An arginine juts from a helix of the Asp23/Gls24 family envelope stress response protein from Corynebacterium, right beside the open edge of a β-strand. That was the target site for a 76-residue minibinder, edited one variant at a time. Every structure and outcome here was computed rather than measured, so the effects are plausible but untested.

Target sequence: MAYTPVSREVAEGVRDAAINVDGVAALHGGRVGEIATYLPGTRIEGVKAISREGRNGFEVHFTFDVASGRRVQDVAQDVRSAVLDASEAEFVDVVAGDAQ

Starting binder: SDSRRNRTIVAFRVTFRGREYAFLAVFEEDPNDVDLIAMNPDASEEVFEEATRYFIEKYPFDAEGLKLRRLHPGDQ

Computed backbone of the complex, before any changes:
């Protein structure tokens, strides 16, 4: 499996695209912070580059904003679309890991 | 096809009789087809009922036409 490099600019762009979707309260780093992109001197929680069947994509975890009144699947689809638009990803898996 | 390459998952927990149970709701190609997966292999039918109630009440969505399939880790 080929390594898919994730630059700081790309990872930050994905984070920013996802967090600005209406219905996203925050990105979610997992129960113990295990979901992240690791960069020199920092890490981006809730964003993880993944590969599946030779295709490169992202796994994005977020905290769902219940007060938004939106359906969680619609928010997730908007997150997917935003991340696809902000990157060259071939697919995006979206996880609502918490709700507030 | 392309929708099957993109996954949407809701991860949540419920407390039932003082014990916490973790679940994943995995949305299939049709957004009304949802696999509800208990991450605790000993989750009873009663726990699944509670998890279903919590999921539908906590996450606003159109429940009309919703099809839930209940799964345990051992069912794989």
């Amino acid at each position: 499996m080929a390594y898919t490099p994730v630059s700081r600019e790309v990872a930050e762009g994905v984070r920013d695209a996802a967090i600005n979707v209406d219905g996203v309260a925050a990105l979610h780093g997992g129960r113990v912070g295990e979901i992240a992109t690791y960069l020199p001197g920092t890490r981006i929680e809730g964003v993880k580059a993944i590969s599946r069947e030779g295709r490169n994509g992202f796994e994005v975890h977020f905290t769902f904003d219940v007060a938004s009144g939106r359906r969680v699947q619609d928010v997730a689809q908007d997150v997917r679309s935003a991340v696809l638009d902000a990157s060259e990803a071939e697919f995006v898996d979206v996880v609502a890991g918490d709700a507030q | 096809s392309d929708s099957r390459r993109n996954r949407t998952i809701v991860a949540f927990r419920v407390t039932f009789r003082g014990r916490e149970y973790a679940f994943l709701a995995v949305f299939e190609e049709d957004p009304n087809d949802v696999d509800l997966i208990a991450m605790n292999p000993d989750a009873s039918e009663e726990v699944f009922e509670e998890a279903t109630r919590y999921f539908i009440e906590k996450y606003p969505f159109d429940a009309e036409g919703l099809k839930l399939r209940r799964l345990h880790p051992g069912d794989q």

In the starting model, binder Arg7, Ile9 and Ala11 paired backbone to backbone with target Val94 and Ala96. Binder Asn6 and Thr8 met that arginine, Arg80, while the end of the binder's helix rested against target Phe64 and Val72.

## Thr8Asn

The takeaway for Thr8Asn was that predicted binding deteriorated. Like threonine, asparagine hydrogen-bonded to target Arg80, and it added contact with target Ala76. The contacts don't explain the loss, though β-branched threonine generally suits a strand better. The starting design remained the current lead.

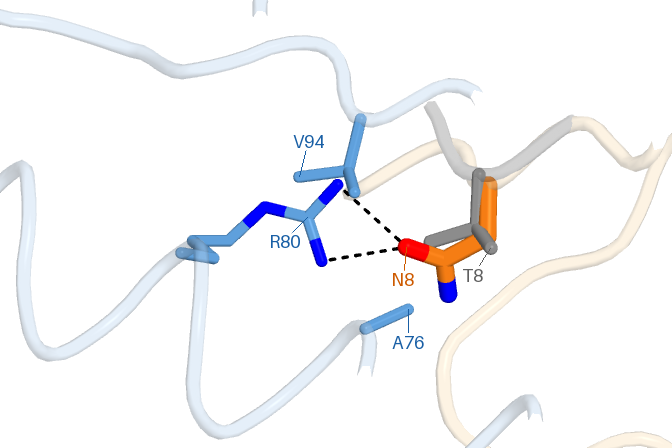
Thr8Asn, with the old side chain in gray, the new one in orange, and target Ala76, Arg80 and Val94 in blue. Only one of the repeated predictions is pictured each time, with dashes for its possible hydrogen bonds; some don't hold up in repeat predictions, and the text doesn't count them.

## Val10Asp

What happened with Val10Asp was that predicted binding fell sharply. Valine, on the binder's first strand, had nestled against target Val72, whereas the aspartate variant could not be placed reliably. The cost of burying a charge against a nonpolar surface is a likely reason.

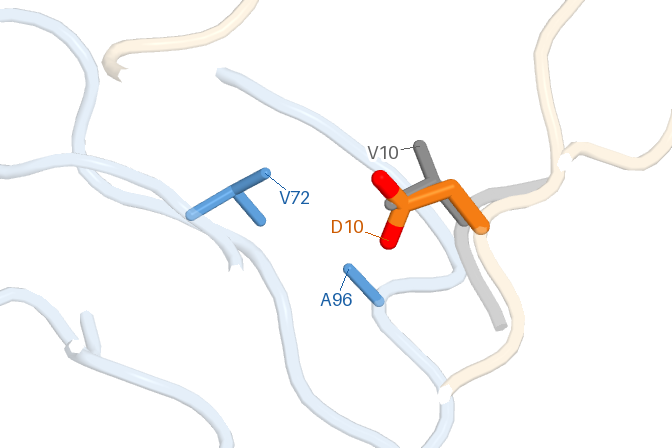
Val10Asp laid onto the earlier design's pose, with target Val72 and Ala96.

## Arg7Asp and Ile9Val

The variant with Arg7Asp and Ile9Val was predicted to bind less tightly than the current lead. Both strand positions kept their backbone hydrogen bonds, but Asp7 put a negative charge beside target Asp93, and the shorter Val9 no longer reached target Val95. Either repulsion or lost packing could have been responsible.

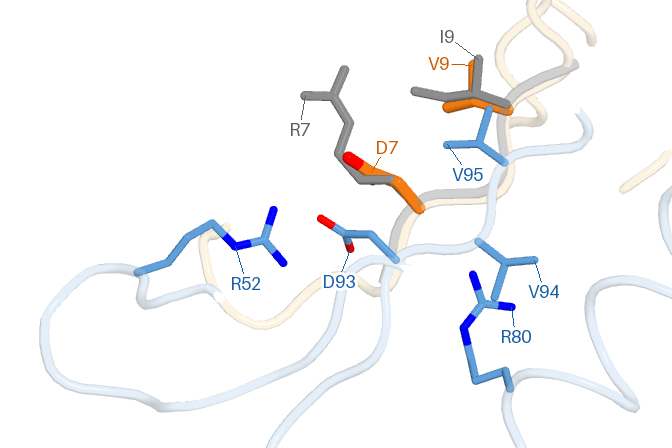
Arg7Asp and Ile9Val, with target Arg52, Arg80, Asp93, Val94 and Val95.

## Glu28Gly

The computed verdict on Glu28Gly was beneficial. Neither residue at this loop position made lasting contact with the target. A salt bridge appeared between binder Glu20 and target Arg31, but it had also appeared with Thr8Asn, so it is a weak explanation. Glycine may simply have eased the loop's geometry. This variant became the current lead.

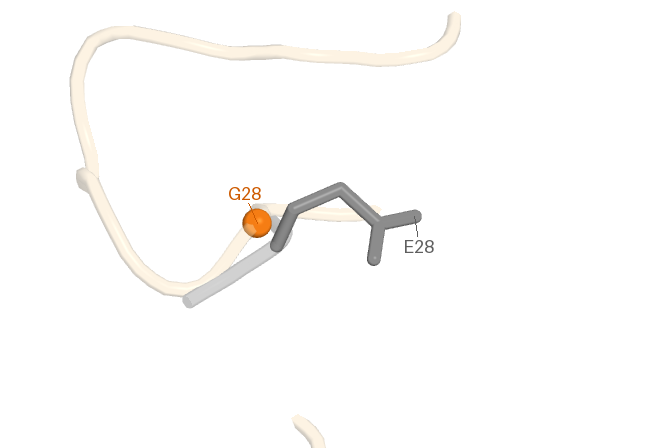
Glu28Gly, with no target residue near enough to draw.

## Phe27Gly

For Phe27Gly, the upshot was a large loss of predicted binding. The ring, on the binder's second strand, had leaned on target Gln73, and glycine lost that contact. Removing so much side chain may also have loosened the binder's own sheet.

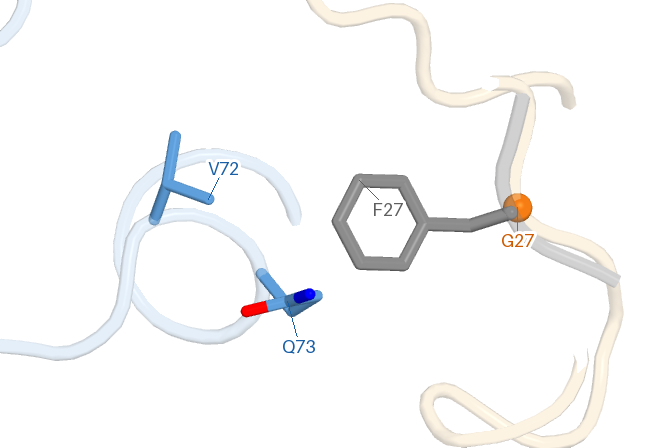
Phe27Gly, with target Val72 and Gln73.

## Arg4Trp and Ala11Val

With Arg4Trp and Ala11Val, modelled binding stayed about where it was. In the binder's opening loop, Arg4 had only grazed target Arg55, while tryptophan lay against Arg52, Glu53 and Arg55. Strand position 11 kept its backbone bond to target Ala96. The extra contact brought no clear net benefit, and neither edit was kept.

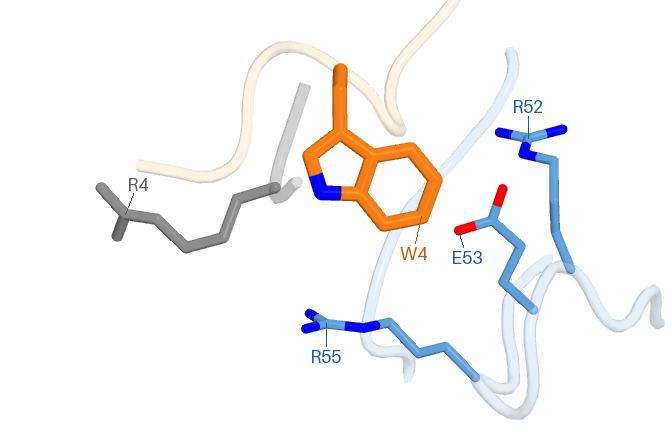
Arg4Trp, with the old binder laid onto the new pose beside target Arg52, Glu53 and Arg55.

## Ser3Ala and Ile9Arg

The variant carrying Ser3Ala and Ile9Arg was predicted to bind far less tightly than the current lead. In the opening loop, alanine lost serine's faint contact with target Glu53 and Arg55. Arg9 preserved the strand pairing and still touched target Val95, but binder Arg5 lost its bond to target Arg52, and binder Asn6 let go of target Arg80 and Val92. A charged side chain may fit poorly beside Val95, although the two edits cannot be separated.

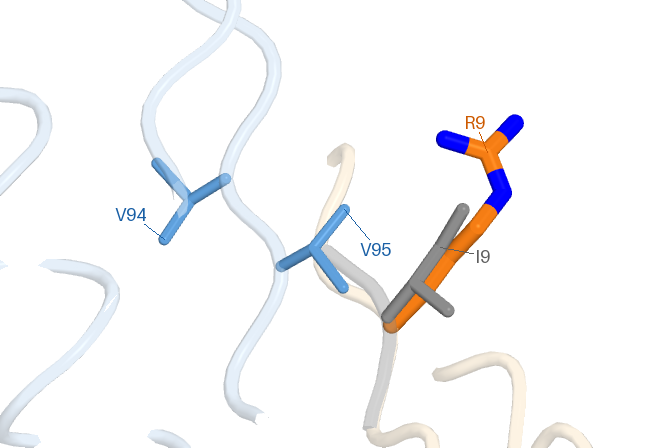
Ile9Arg, with target Val94 and Val95.

## Asn6Met and Lys58Gln

Together, Asn6Met and Lys58Gln came out as detrimental in the prediction. Methionine in the opening loop touched target Arg80, Leu84 and Phe91, but gave up asparagine's hydrogen bond to the backbone of target Val92. On the binder's helix, Gln58 retained lysine's contact with target Ala99 and lost Val66. Either loss may have outweighed the new packing.

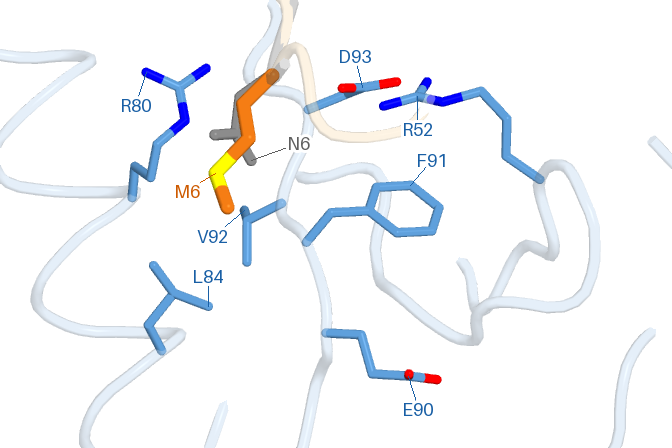
Asn6Met, with target residues including Arg80, Leu84, Phe91 and Val92.

## Pro60Ile

The takeaway for Pro60Ile was that predicted binding improved. Proline, at the end of the binder's helix, had sat against target Phe64, while isoleucine only brushed Arg71, Val72 and Gln73. Elsewhere, binder Phe27 reached target Val72, and binder Pro31 and Asn32 gained hydrogen bonds to target Gln73 and Arg71, respectively. Removing proline's rigid ring perhaps let this region settle more comfortably. The edit joined Glu28Gly in the current lead.

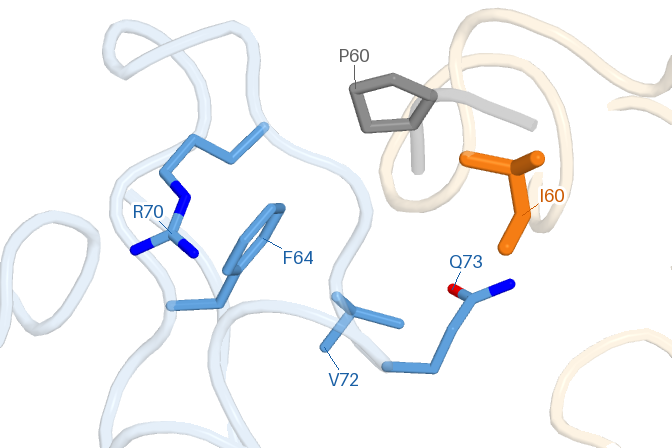
Pro60Ile, with target Phe64, Arg70, Val72 and Gln73.

## Thr8Phe

What Thr8Phe did to predicted binding was send it steeply down. Threonine had hydrogen-bonded to target Arg80, and with phenylalanine no trustworthy arrangement of the complex emerged. The ring lacks threonine's hydroxyl and may be too bulky here. Alongside Thr8Asn, this suggests a preference for a small, polar, β-branched residue.

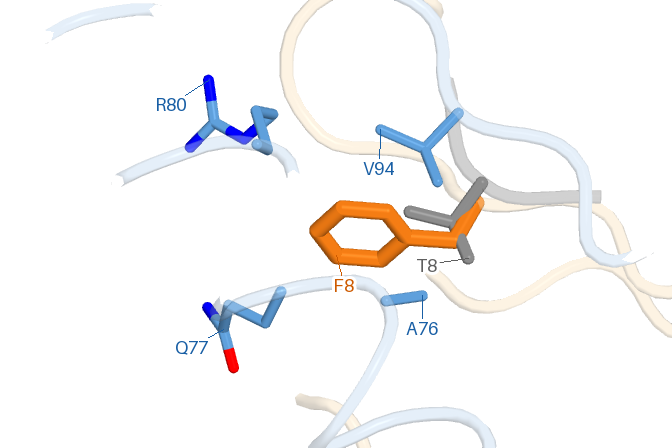
Thr8Phe, with target Ala76, Gln77, Arg80 and Val94.

## Glu50Arg

The Glu50Arg variant was expected to bind about as tightly as the current lead. This helix position had no persistent target contact before or after, which probably explains why reversing its charge mattered so little. The edit was not kept.

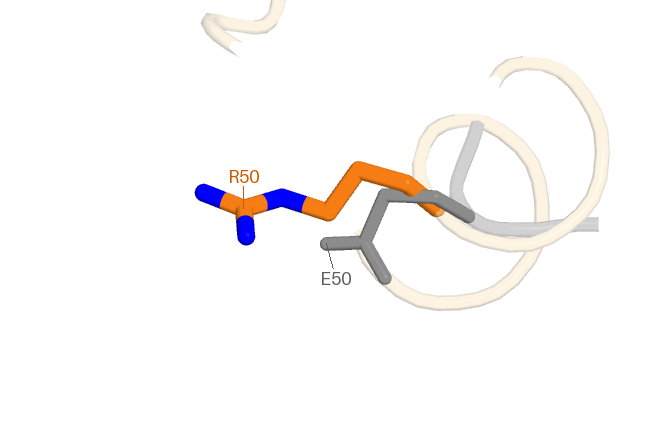
Glu50Arg, with no target residue close enough to show.

## Pro31Gly

The computed verdict on Pro31Gly was inconsequential. Glycine kept this binder loop's backbone bond to target Gln73 but lost proline's packing there, and the bond from binder Asn32 to target Arg71 disappeared. Neither lost contact therefore seemed essential. The current lead retained proline.

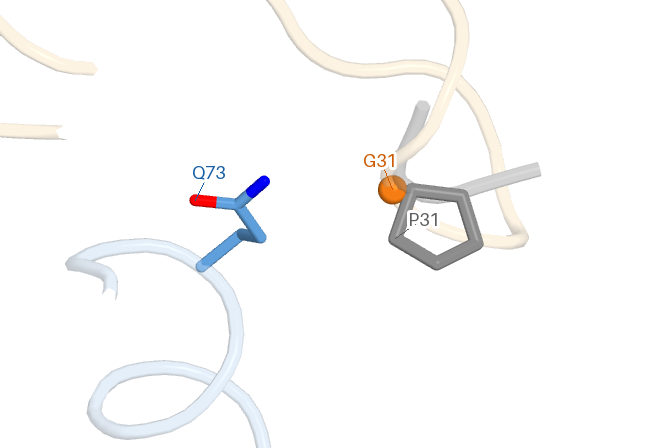
Pro31Gly, with target Gln73.

## Phe61Val

For Phe61Val, the upshot was that predicted binding held roughly steady. Just past the binder's helix, phenylalanine had touched target Val66, Gly69 and Arg70, while valine touched Gly69, Arg70 and Arg71. A smaller nonpolar group apparently served about as well against this target loop, and the current lead stayed unchanged.

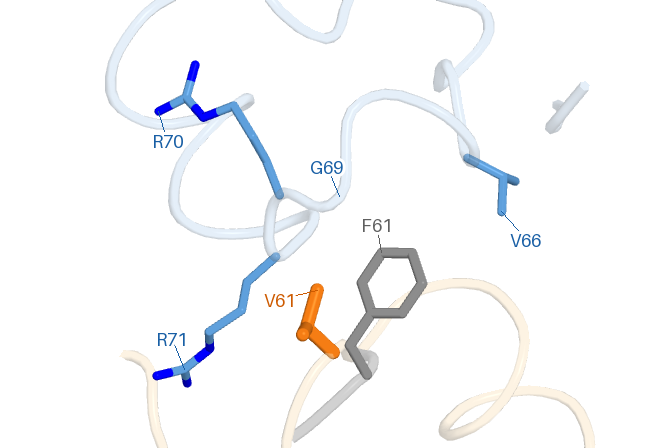
Phe61Val, with target Val66, Gly69, Arg70 and Arg71.

## Asn6Leu and Ile60Pro

With Asn6Leu and Ile60Pro, modelled binding dropped a long way. Leucine still met target Arg80 but, like methionine, could not supply the side-chain hydrogen bond to target Val92. Proline returned to target Phe64, the binder shifted, and its Arg5 and Arg7 lost backbone bonds to target Arg52 and Asp93, respectively. Because this variant also undid a helpful edit, leucine's share of the loss is uncertain.

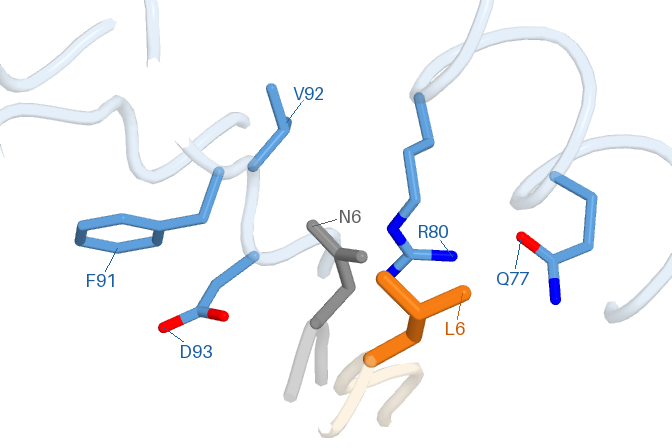
Asn6Leu, with target Gln77, Arg80, Phe91, Val92 and Asp93.

## Tyr59Gln

The Tyr59Gln variant was predicted to hold the target far less tightly than the current lead. From the binder's helix, tyrosine had pressed against target Phe64, Val72 and Ala99 and made a backbone hydrogen bond with Val72. Glutamine merely skimmed Phe64 and Val72, and binder Phe27 and Pro31 lost contacts too. A flexible polar chain is probably a poor substitute for a broad ring on this hydrophobic patch.

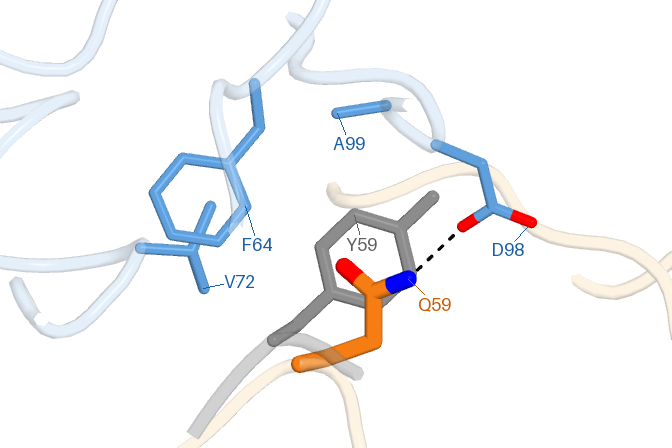
Tyr59Gln, with target Phe64, Val72, Asp98 and Ala99.

## Arg5Leu and Arg13Ala

Together, Arg5Leu and Arg13Ala came out as beneficial in the prediction. Leucine kept the opening loop's backbone bond to target Arg52 and added packing against Arg52, Glu53, Arg55 and Phe91. Even charged residues offer such a surface, through the nonpolar stems of their side chains. On the first strand, alanine made no lasting contact but removed a positive charge near target Arg31. Better packing, less repulsion or both may have helped, and both edits were kept.

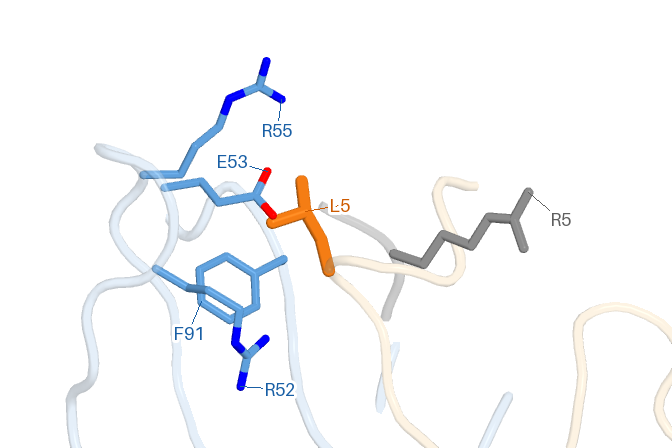
Arg5Leu, with target Arg52, Glu53, Arg55 and Phe91.

## What this target wants

The best design carried Arg5Leu, Arg13Ala, Glu28Gly and Pro60Ile, and was predicted to bind far better than the start, with a confidently modelled interface.

Final binder: SDSRLNRTIVAFAVTFRGREYAFLAVFGEDPNDVDLIAMNPDASEEVFEEATRYFIEKYIFDAEGLKLRRLHPGDQ

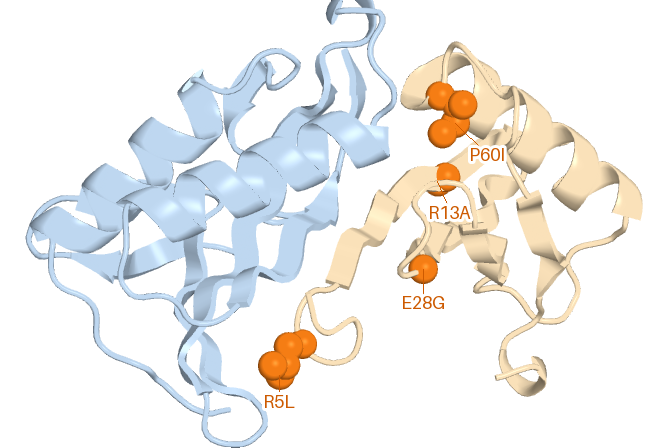
The final complex, with the target in pale blue, the binder in pale orange and the side chains that differ from the start as orange spheres.

The predictions favored a binder strand paired with target Val94 and Ala96. Along it, they preferred small, polar Thr8 facing target Arg80 and nonpolar Val10 against target Val72. Two binder aromatics also appeared to carry the interface: Tyr59 on target Phe64, Val72 and Ala99, and Phe27 against target Val72 and Gln73. Glycine at binder position 28 and isoleucine at 60 helped, possibly through backbone shape.

Less certainly, since the evidence came from paired edits, the predictions favored hydrophobic residues at binder positions 5 and 9, an asparagine at 6 to bond with the backbone of target Val92, and no like charges facing target Asp93 or Arg31. The clearest things to avoid were a negative charge at binder position 10, a bulky ring at 8, and the loss of either ring at 27 or 59.